# Side-chain requirements for a minibinder to a glyoxalase-like domain

The target is a bacterial glyoxalase-like domain-containing protein, of which the sequence here may be a single domain. The site spans an exposed strand edge and the hydrophobic surfaces on either side of it. All structures and binding outcomes come from computer models, and none is measured.

Target sequence: MELYFEEDDFDCFIAKLKAHNDIRYLDKEVKEASWGQRSIKFYDPDGHIIEVGENMKMVVKRFLDSGMSMDEVSKRMDVSV

Starting binder, 91 residues: MAATLLEALREVVRAFLRKYGGKLKTMSEDELAELEKEMQAKLSELLAEVGWPFKVSKVQVYVGDEERKRRRRRRRARVVIREVAEELASQ

Backbone model:
């Protein structure tokens, strides 16, 4: 079982999470999915996977802010996951 | 603070597995969406109680089905792209 949720301020969430020494990560580093969403995975105390990702609207806005058109964003994020 | 986050996550997962665990693989999309809203509300309540400063959104639950997970993420990305395009068109 995996529990997933999104955070609007992903960078602040990551900073807060990493301030603690007792988190068991699947990967210690934030990973970027093929569709551009950044996420981090760790275990709850019972060994269930917790995945926290960027709010997907923030991913779209970040691509737009980098100079992409909506057509370019659609192609970039519609790549197979 | 991280310890309190981990305990809230454990409590939510345990409560929902106790109530729904045998049904998760056979739930419809609509049933799963309602479960996920309920989990989000409970998790948000517990995080507020422990002083965790971040809100959670878009709670989803997966049971060992990576293909379903990828499909749901792709669908979510498409919905979001449409919403942003509509917002820009309305400006």
């Amino acid at each position: 079982m995996e529990l997933y949720f999104e955070e609007d301020d992903f960078d602040c969430f990551i900073a807060k999470l990493k301030a603690h020494n007792d988190i068991r990560y699947l990967d210690k580093e934030v990973k970027e999915a093929s569709w551009g969403q950044r996420s981090i995975k760790f275990y709850d105390p019972d060994g269930h996977i917790i995945e926290v990702g960027e709010n997907m609207k923030m991913v779209v806005k970040r691509f737009l802010d980098s100079g992409m058109s909506m057509d370019e964003v659609s192609k970039r994020m519609d790549v197979s996951v | 603070m991280a310890a309190t986050l981990l305990e809230a996550l454990r409590e939510v997962v345990r409560a929902f597995l106790r109530k729904y665990g045998g049904k998760l693989k056979t739930m419809s999309e609509d049933e799963l969406a309602e479960l996920e809203k309920e989990m989000q509300a409970k998790l948000s309540e517990l995080l507020a109680e422990v002083g965790w400063p971040f809100k959670v959104s878009k709670v989803q639950v997966y049971v060992g089905d990576e293909e379903r997970k990828r499909r749901r993420r792709r669908r979510r990305a498409r919905v979001v792209i449409r919403e942003v395009a509509e917002e820009l068109a309305s400006q």

The binder's first helix lies against target F42, P45, H48 and I50. Its strand and the preceding loop pair with target E2, Y4 and E6, and its third helix runs from target Y4 and W35 towards M56 and M77. Every substitution is in the binder.

## 1. L9A and Q60M

Binder L9, in the first helix, packs against target F42 and I50, while Q60, in the strand, shares backbone hydrogen bonding with target Y4. Judged against the starting design, this candidate's predicted hold is neither firmer nor looser, and it is set aside. A9 retains only target I50, and M60 preserves the pairing. The F42 contact may be dispensable, although the two effects cannot be separated here.

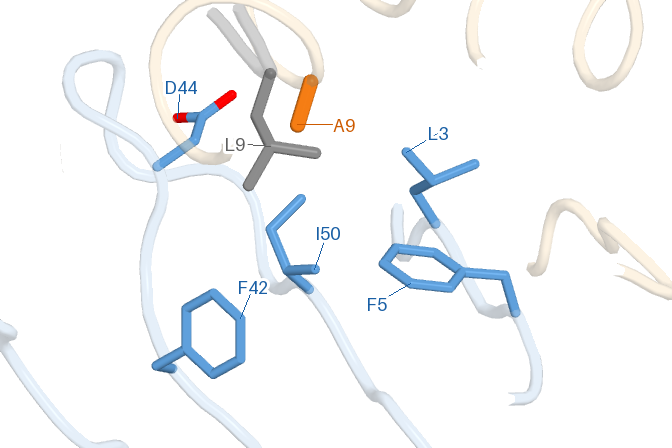
L9A near target F42 and I50, with the old side chain gray, the new one orange and target residues blue. The close-ups each come from a single predicted structure, whose polar contacts are dashed; only those that persist from model to model count as bonds in the text.

## 2. R73L

Binder R73, in the third helix, rests on target Y4 and W35 and forms a salt bridge with E51. Incorporating R73L is predicted to boost affinity, and the substitution is carried forward. Leucine gives up the salt bridge, keeps both aromatic partners and adds target M56, which binder A77 now also touches. This largely hydrophobic patch probably suits a compact nonpolar side chain better than a charge.

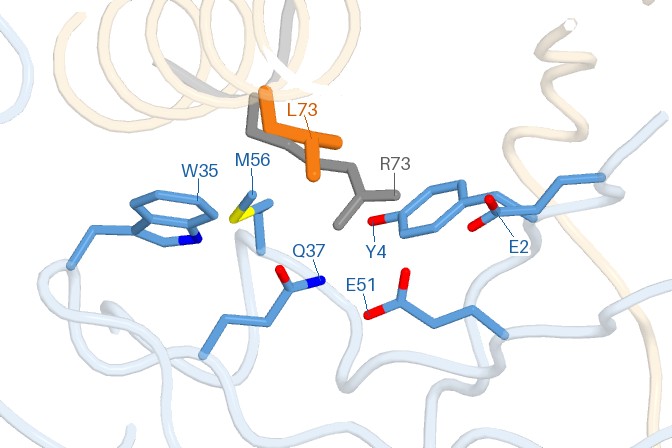
R73L among target Y4, W35, E51 and M56.

## 3. L43E

Binder L43, in the second helix, only grazes target L3. The candidate is predicted to be a large regression from the best design so far. E43 has no stable target partner, and the first helix loses contacts with target H20, F42 and I50. Leucine may support the binder's own hydrophobic packing, which a carboxylate would disturb.

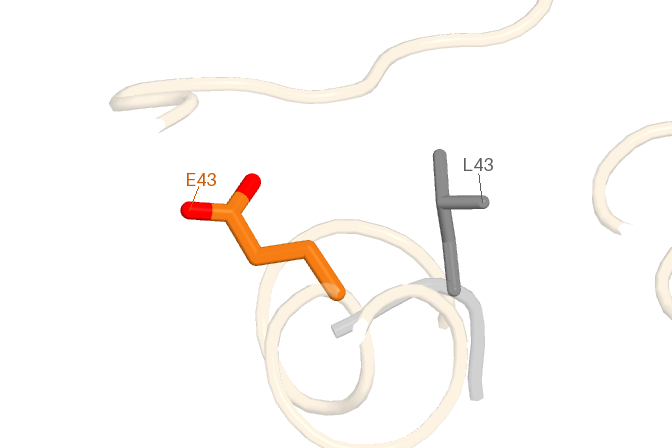
L43E, with the old binder superimposed on the new pose and no target residue near enough to draw.

## 4. A2M and L73R

Binder A2, at the start of the first helix, touches target H20, and L73 lies against target Y4, W35 and M56. Relative to the best design so far, the modelled grip is looser. M2 additionally reaches target K16 and L17, while R73 trades target M56 for the E51 salt bridge again. Candidate 2 makes the arginine the likely cause, but A2M is not tested alone.

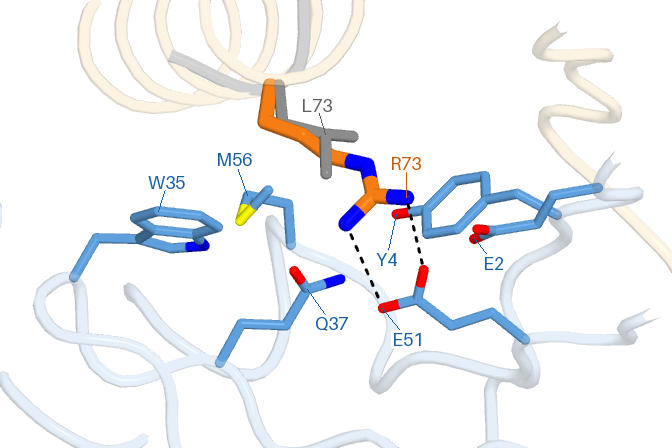
L73R beside target Y4, W35, E51 and M56.

## 5. L9P

Proline replaces binder L9, which rests on target F42 and I50. The substitution is expected to reduce affinity. P9 merely brushes target L3 and I50. Since candidate 1 tolerates alanine here, the likelier problem is that proline, lacking a backbone amide hydrogen, distorts the helix.

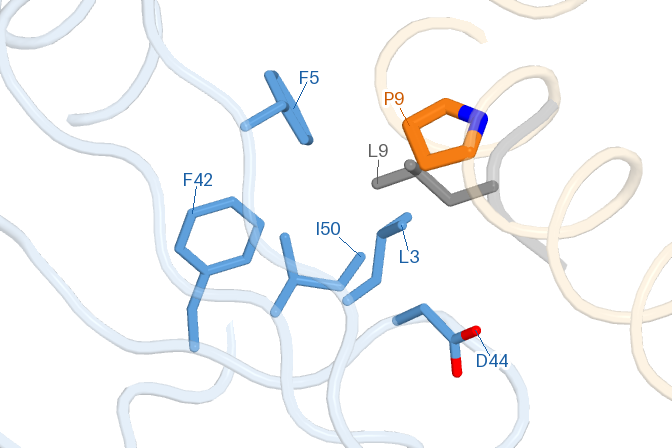
L9P near target L3, F42 and I50.

## 6. V13L

Binder V13, in the first helix, contacts target M1 and H48. The prediction shows essentially no change from the best design so far, so valine stays. Leucine keeps these partners and extends to target L3 and D44. The pocket apparently has room for a larger side chain without rewarding it.

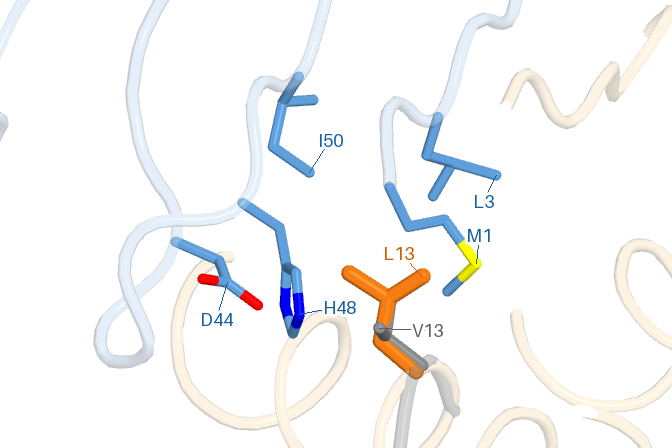
V13L among target M1, L3, D44 and H48.

## 7. Q60M

Binder Q60, which pairs with and packs against target Y4, is now substituted alone. Compared with the best design so far, the computed hold is about equally firm, and glutamine is retained. Methionine reproduces both interactions, as might be expected where the hydrogen bonding belongs to the backbone.

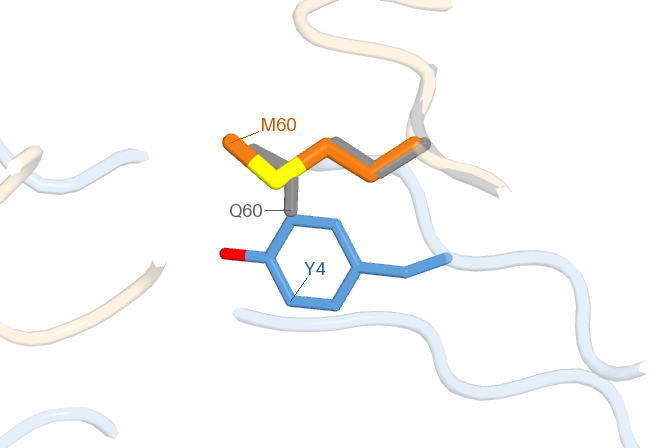
Q60M alongside target Y4.

## 8. L5M and A77R

Binder L5, in the first helix, touches target F13, and A77, in the third, touches target M56. Together the substitutions are predicted to raise affinity, and both are carried forward. M5 makes only glancing contact with target L17. R77 lies across target W35, M56 and M77 and hydrogen-bonds to the backbone of that last residue, while binder R74 gains a hydrogen bond to the target D78 backbone. Arginine's long stem and polar tip plausibly suit this surface, but neither substitution is isolated.

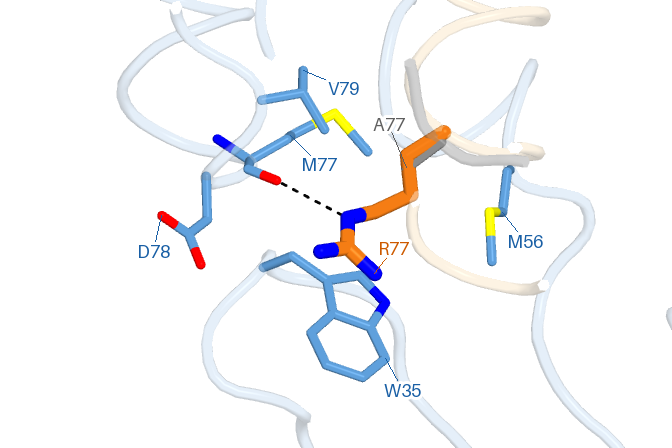
A77R with target W35, M56, M77 and D78.

## 9. V59A

Binder V59, just before the strand, lightly touches target L3, Y4 and F5. In the model, this candidate is a step back from the best design so far. Alanine is left with only a faint contact to target F5. Valine's branched side chain may fill space beside the paired strands and favor an extended backbone.

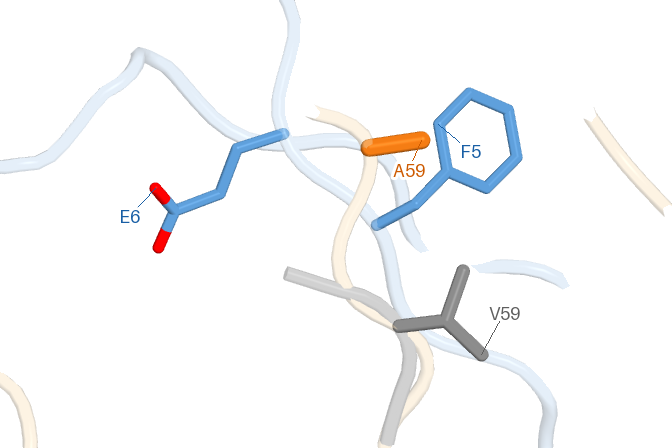
V59A near target F5 and E6, with the old binder superimposed on the new pose.

## 10. S57K and R74K

Binder S57, in the loop, hydrogen-bonds to the backbone of target E6. R74, in the third helix, bonds to the target D78 backbone and touches V79. The predicted hold is no firmer or looser than that of the best design so far, and neither lysine is kept. K57 preserves the backbone pairing and adds a salt bridge to target D8, whereas K74 retains only target V79. The polar gains and losses may cancel, or each may matter little.

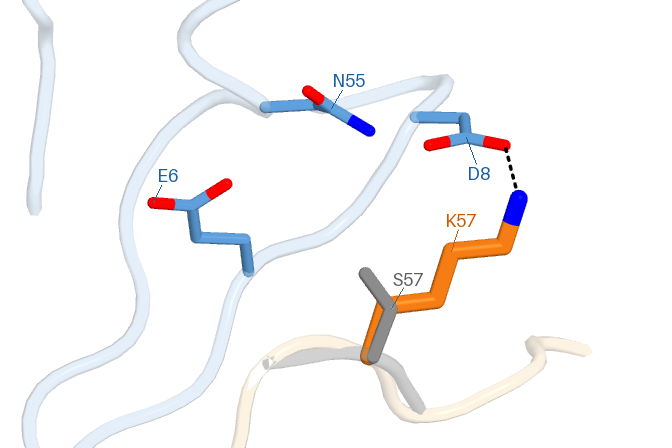
S57K beside target E6, D8 and N55.

## 11. V59A and R78E

Binder V59 sits loosely against target L3, Y4 and F5, and R78, in the third helix, grazes target V79. Incorporating both substitutions is expected to lower affinity. A59 just reaches target Y4 and F5, and E78 packs against target V79. Because V59A is unfavorable alone, the charge reversal need not be responsible.

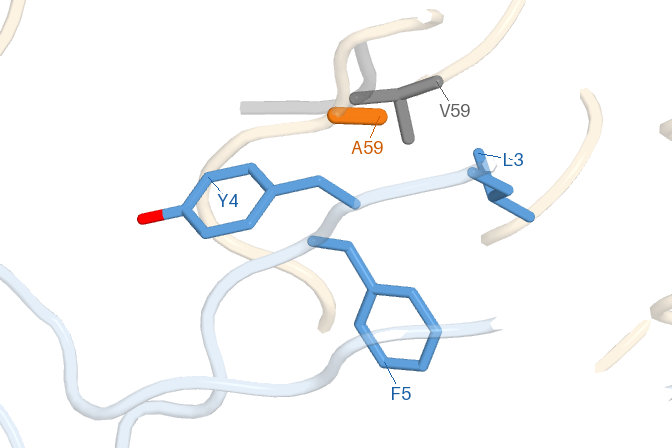
V59A near target L3, Y4 and F5.

## 12. L9P

L9P is revisited with M5 and R77 present, the binder's leucine still resting on target F42 and I50. The candidate is predicted to fall far behind the best design so far. Proline has no lasting target contact, and binder L17 and W52 lose target H48 and K16, respectively. These wider losses again suggest a distorted helix.

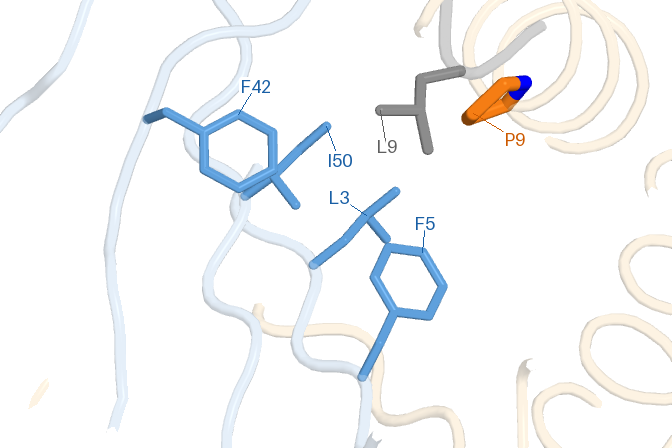
L9P with target L3, F5, F42 and I50.

## 13. R10Y

Binder R10, in the first helix, lies against target P45 and D46. Measured by the best design so far, the modelled hold is looser. Tyrosine contacts target D44, P45 and I50, but binder L6, L9 and V13 lose target P45, F42 and M1, respectively. The rigid ring may displace the helix, and it removes a positive charge beside an acidic loop.

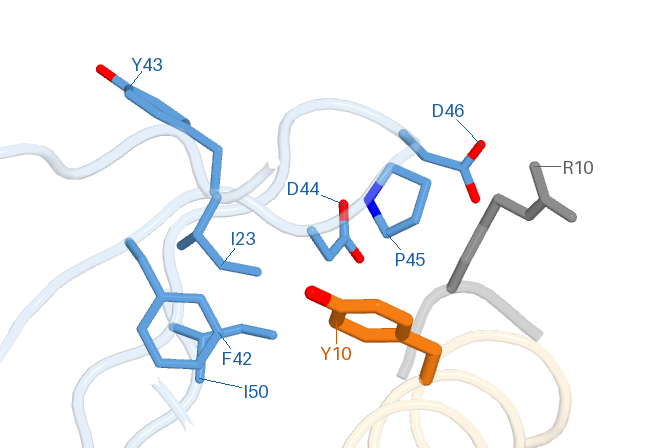
R10Y near target D44, P45, D46 and I50.

## 14. Q60M and I81L

Binder Q60 pairs with target Y4, and I81, in the third helix, contacts target M70, V73 and M77. These substitutions are not predicted to alter affinity appreciably, and neither is adopted. M60 maintains the pairing, while L81 exchanges target M77 for V60, S74 and V79. This hydrophobic surface seems to accept either isomer.

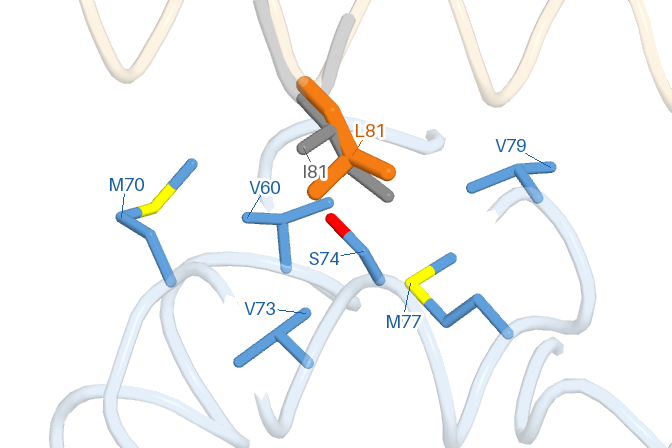
I81L among target V60, M70, V73, S74, M77 and V79.

## 15. R76H

Binder R76, in the third helix, touches target M56 and forms a salt bridge with E6. The candidate is computed to be level with the best design so far, and arginine remains. Histidine keeps both partners and hydrogen-bonds to target E6, suggesting that a full positive charge is unnecessary.

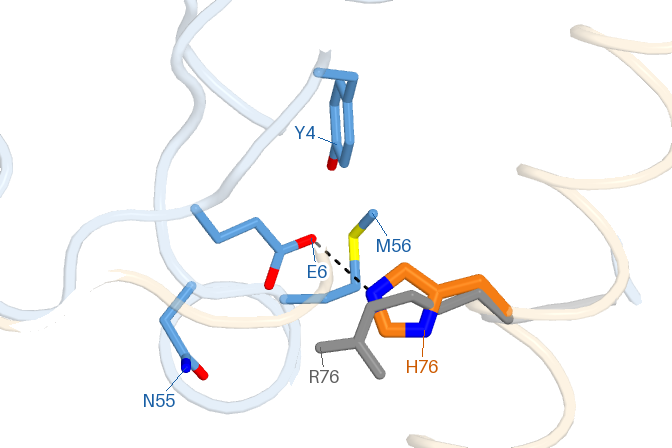
R76H beside target E6 and M56.

## 16. V13L and A89W

Binder V13 rests on target M1 and H48, while A89, near the C terminus, has no regular target partner. Against the best design so far, the predicted grip is much the same, and the candidate is set aside. L13 adds target L3, again without apparent benefit, and W89 stays clear of the interface.

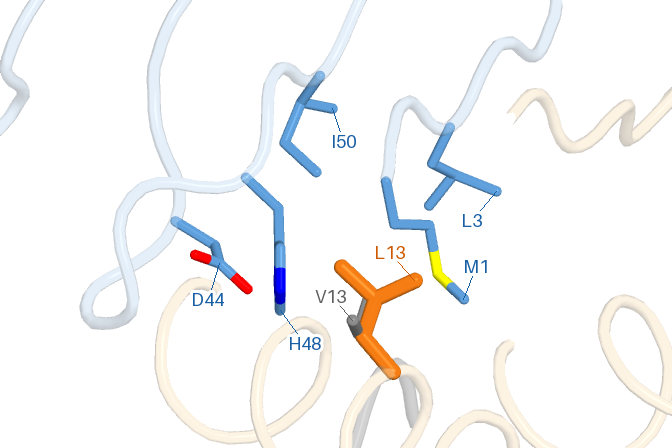
V13L with target M1, L3 and H48.

## 17. L17E

Binder L17, in the first helix, packs against target M1 and H48. L17E is expected to leave affinity about unchanged and is not kept. Glutamate still touches target M1 and hydrogen-bonds to its backbone and to H48. These polar interactions may compensate for the lost hydrophobic packing.

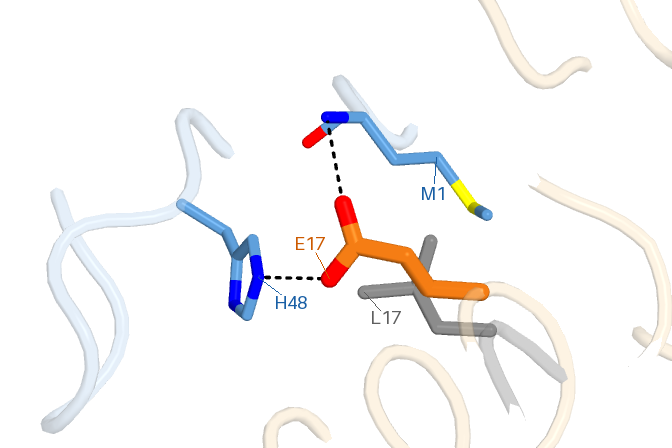
L17E beside target M1 and H48.

## What the target wants from a binder

The best design overall is candidate 8, which carries L5M, R73L and A77R. It is predicted to bind far better than the starting design, with a confidently modelled interface.

Final binder: MAATMLEALREVVRAFLRKYGGKLKTMSEDELAELEKEMQAKLSELLAEVGWPFKVSKVQVYVGDEERKRRRLRRRRRVVIREVAEELASQ

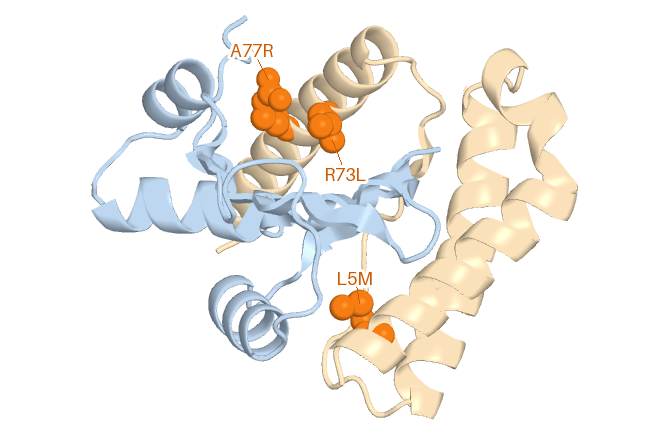
The final complex, with the target pale blue, the binder pale orange and side chains that differ from the start as orange spheres.

The predictions favor a hydrophobic side chain at binder position 73, where leucine faces target Y4 and M56. They also favor arginine at 77, across target W35, M56 and M77, although its benefit is seen only together with L5M. Further along that helix, isoleucine or leucine at 81 suits target M70 and V73.

In the middle of the interface, binder residues 57, 60 and 62 pair through their backbones with target E6, Y4 and E2, and the side chains at 57 and 60 appear to allow variation. Binder W52 and F54 cover target F13 and K16, but their importance is untested. The first helix is best kept intact, with nonpolar residues at 9 and 13 and arginine at 10 beside the acidic loop. Glutamate at 17 and histidine at 76 are tolerated, with hydrogen-bond partners available to each.

The predictions disfavor proline at binder position 9, tyrosine at 10, glutamate at 43, alanine at 59 and a return to arginine at 73. Positions 43 and 59 show that a residue with little target contact can still matter, while additional contacts, as at 13, do not necessarily improve predicted binding.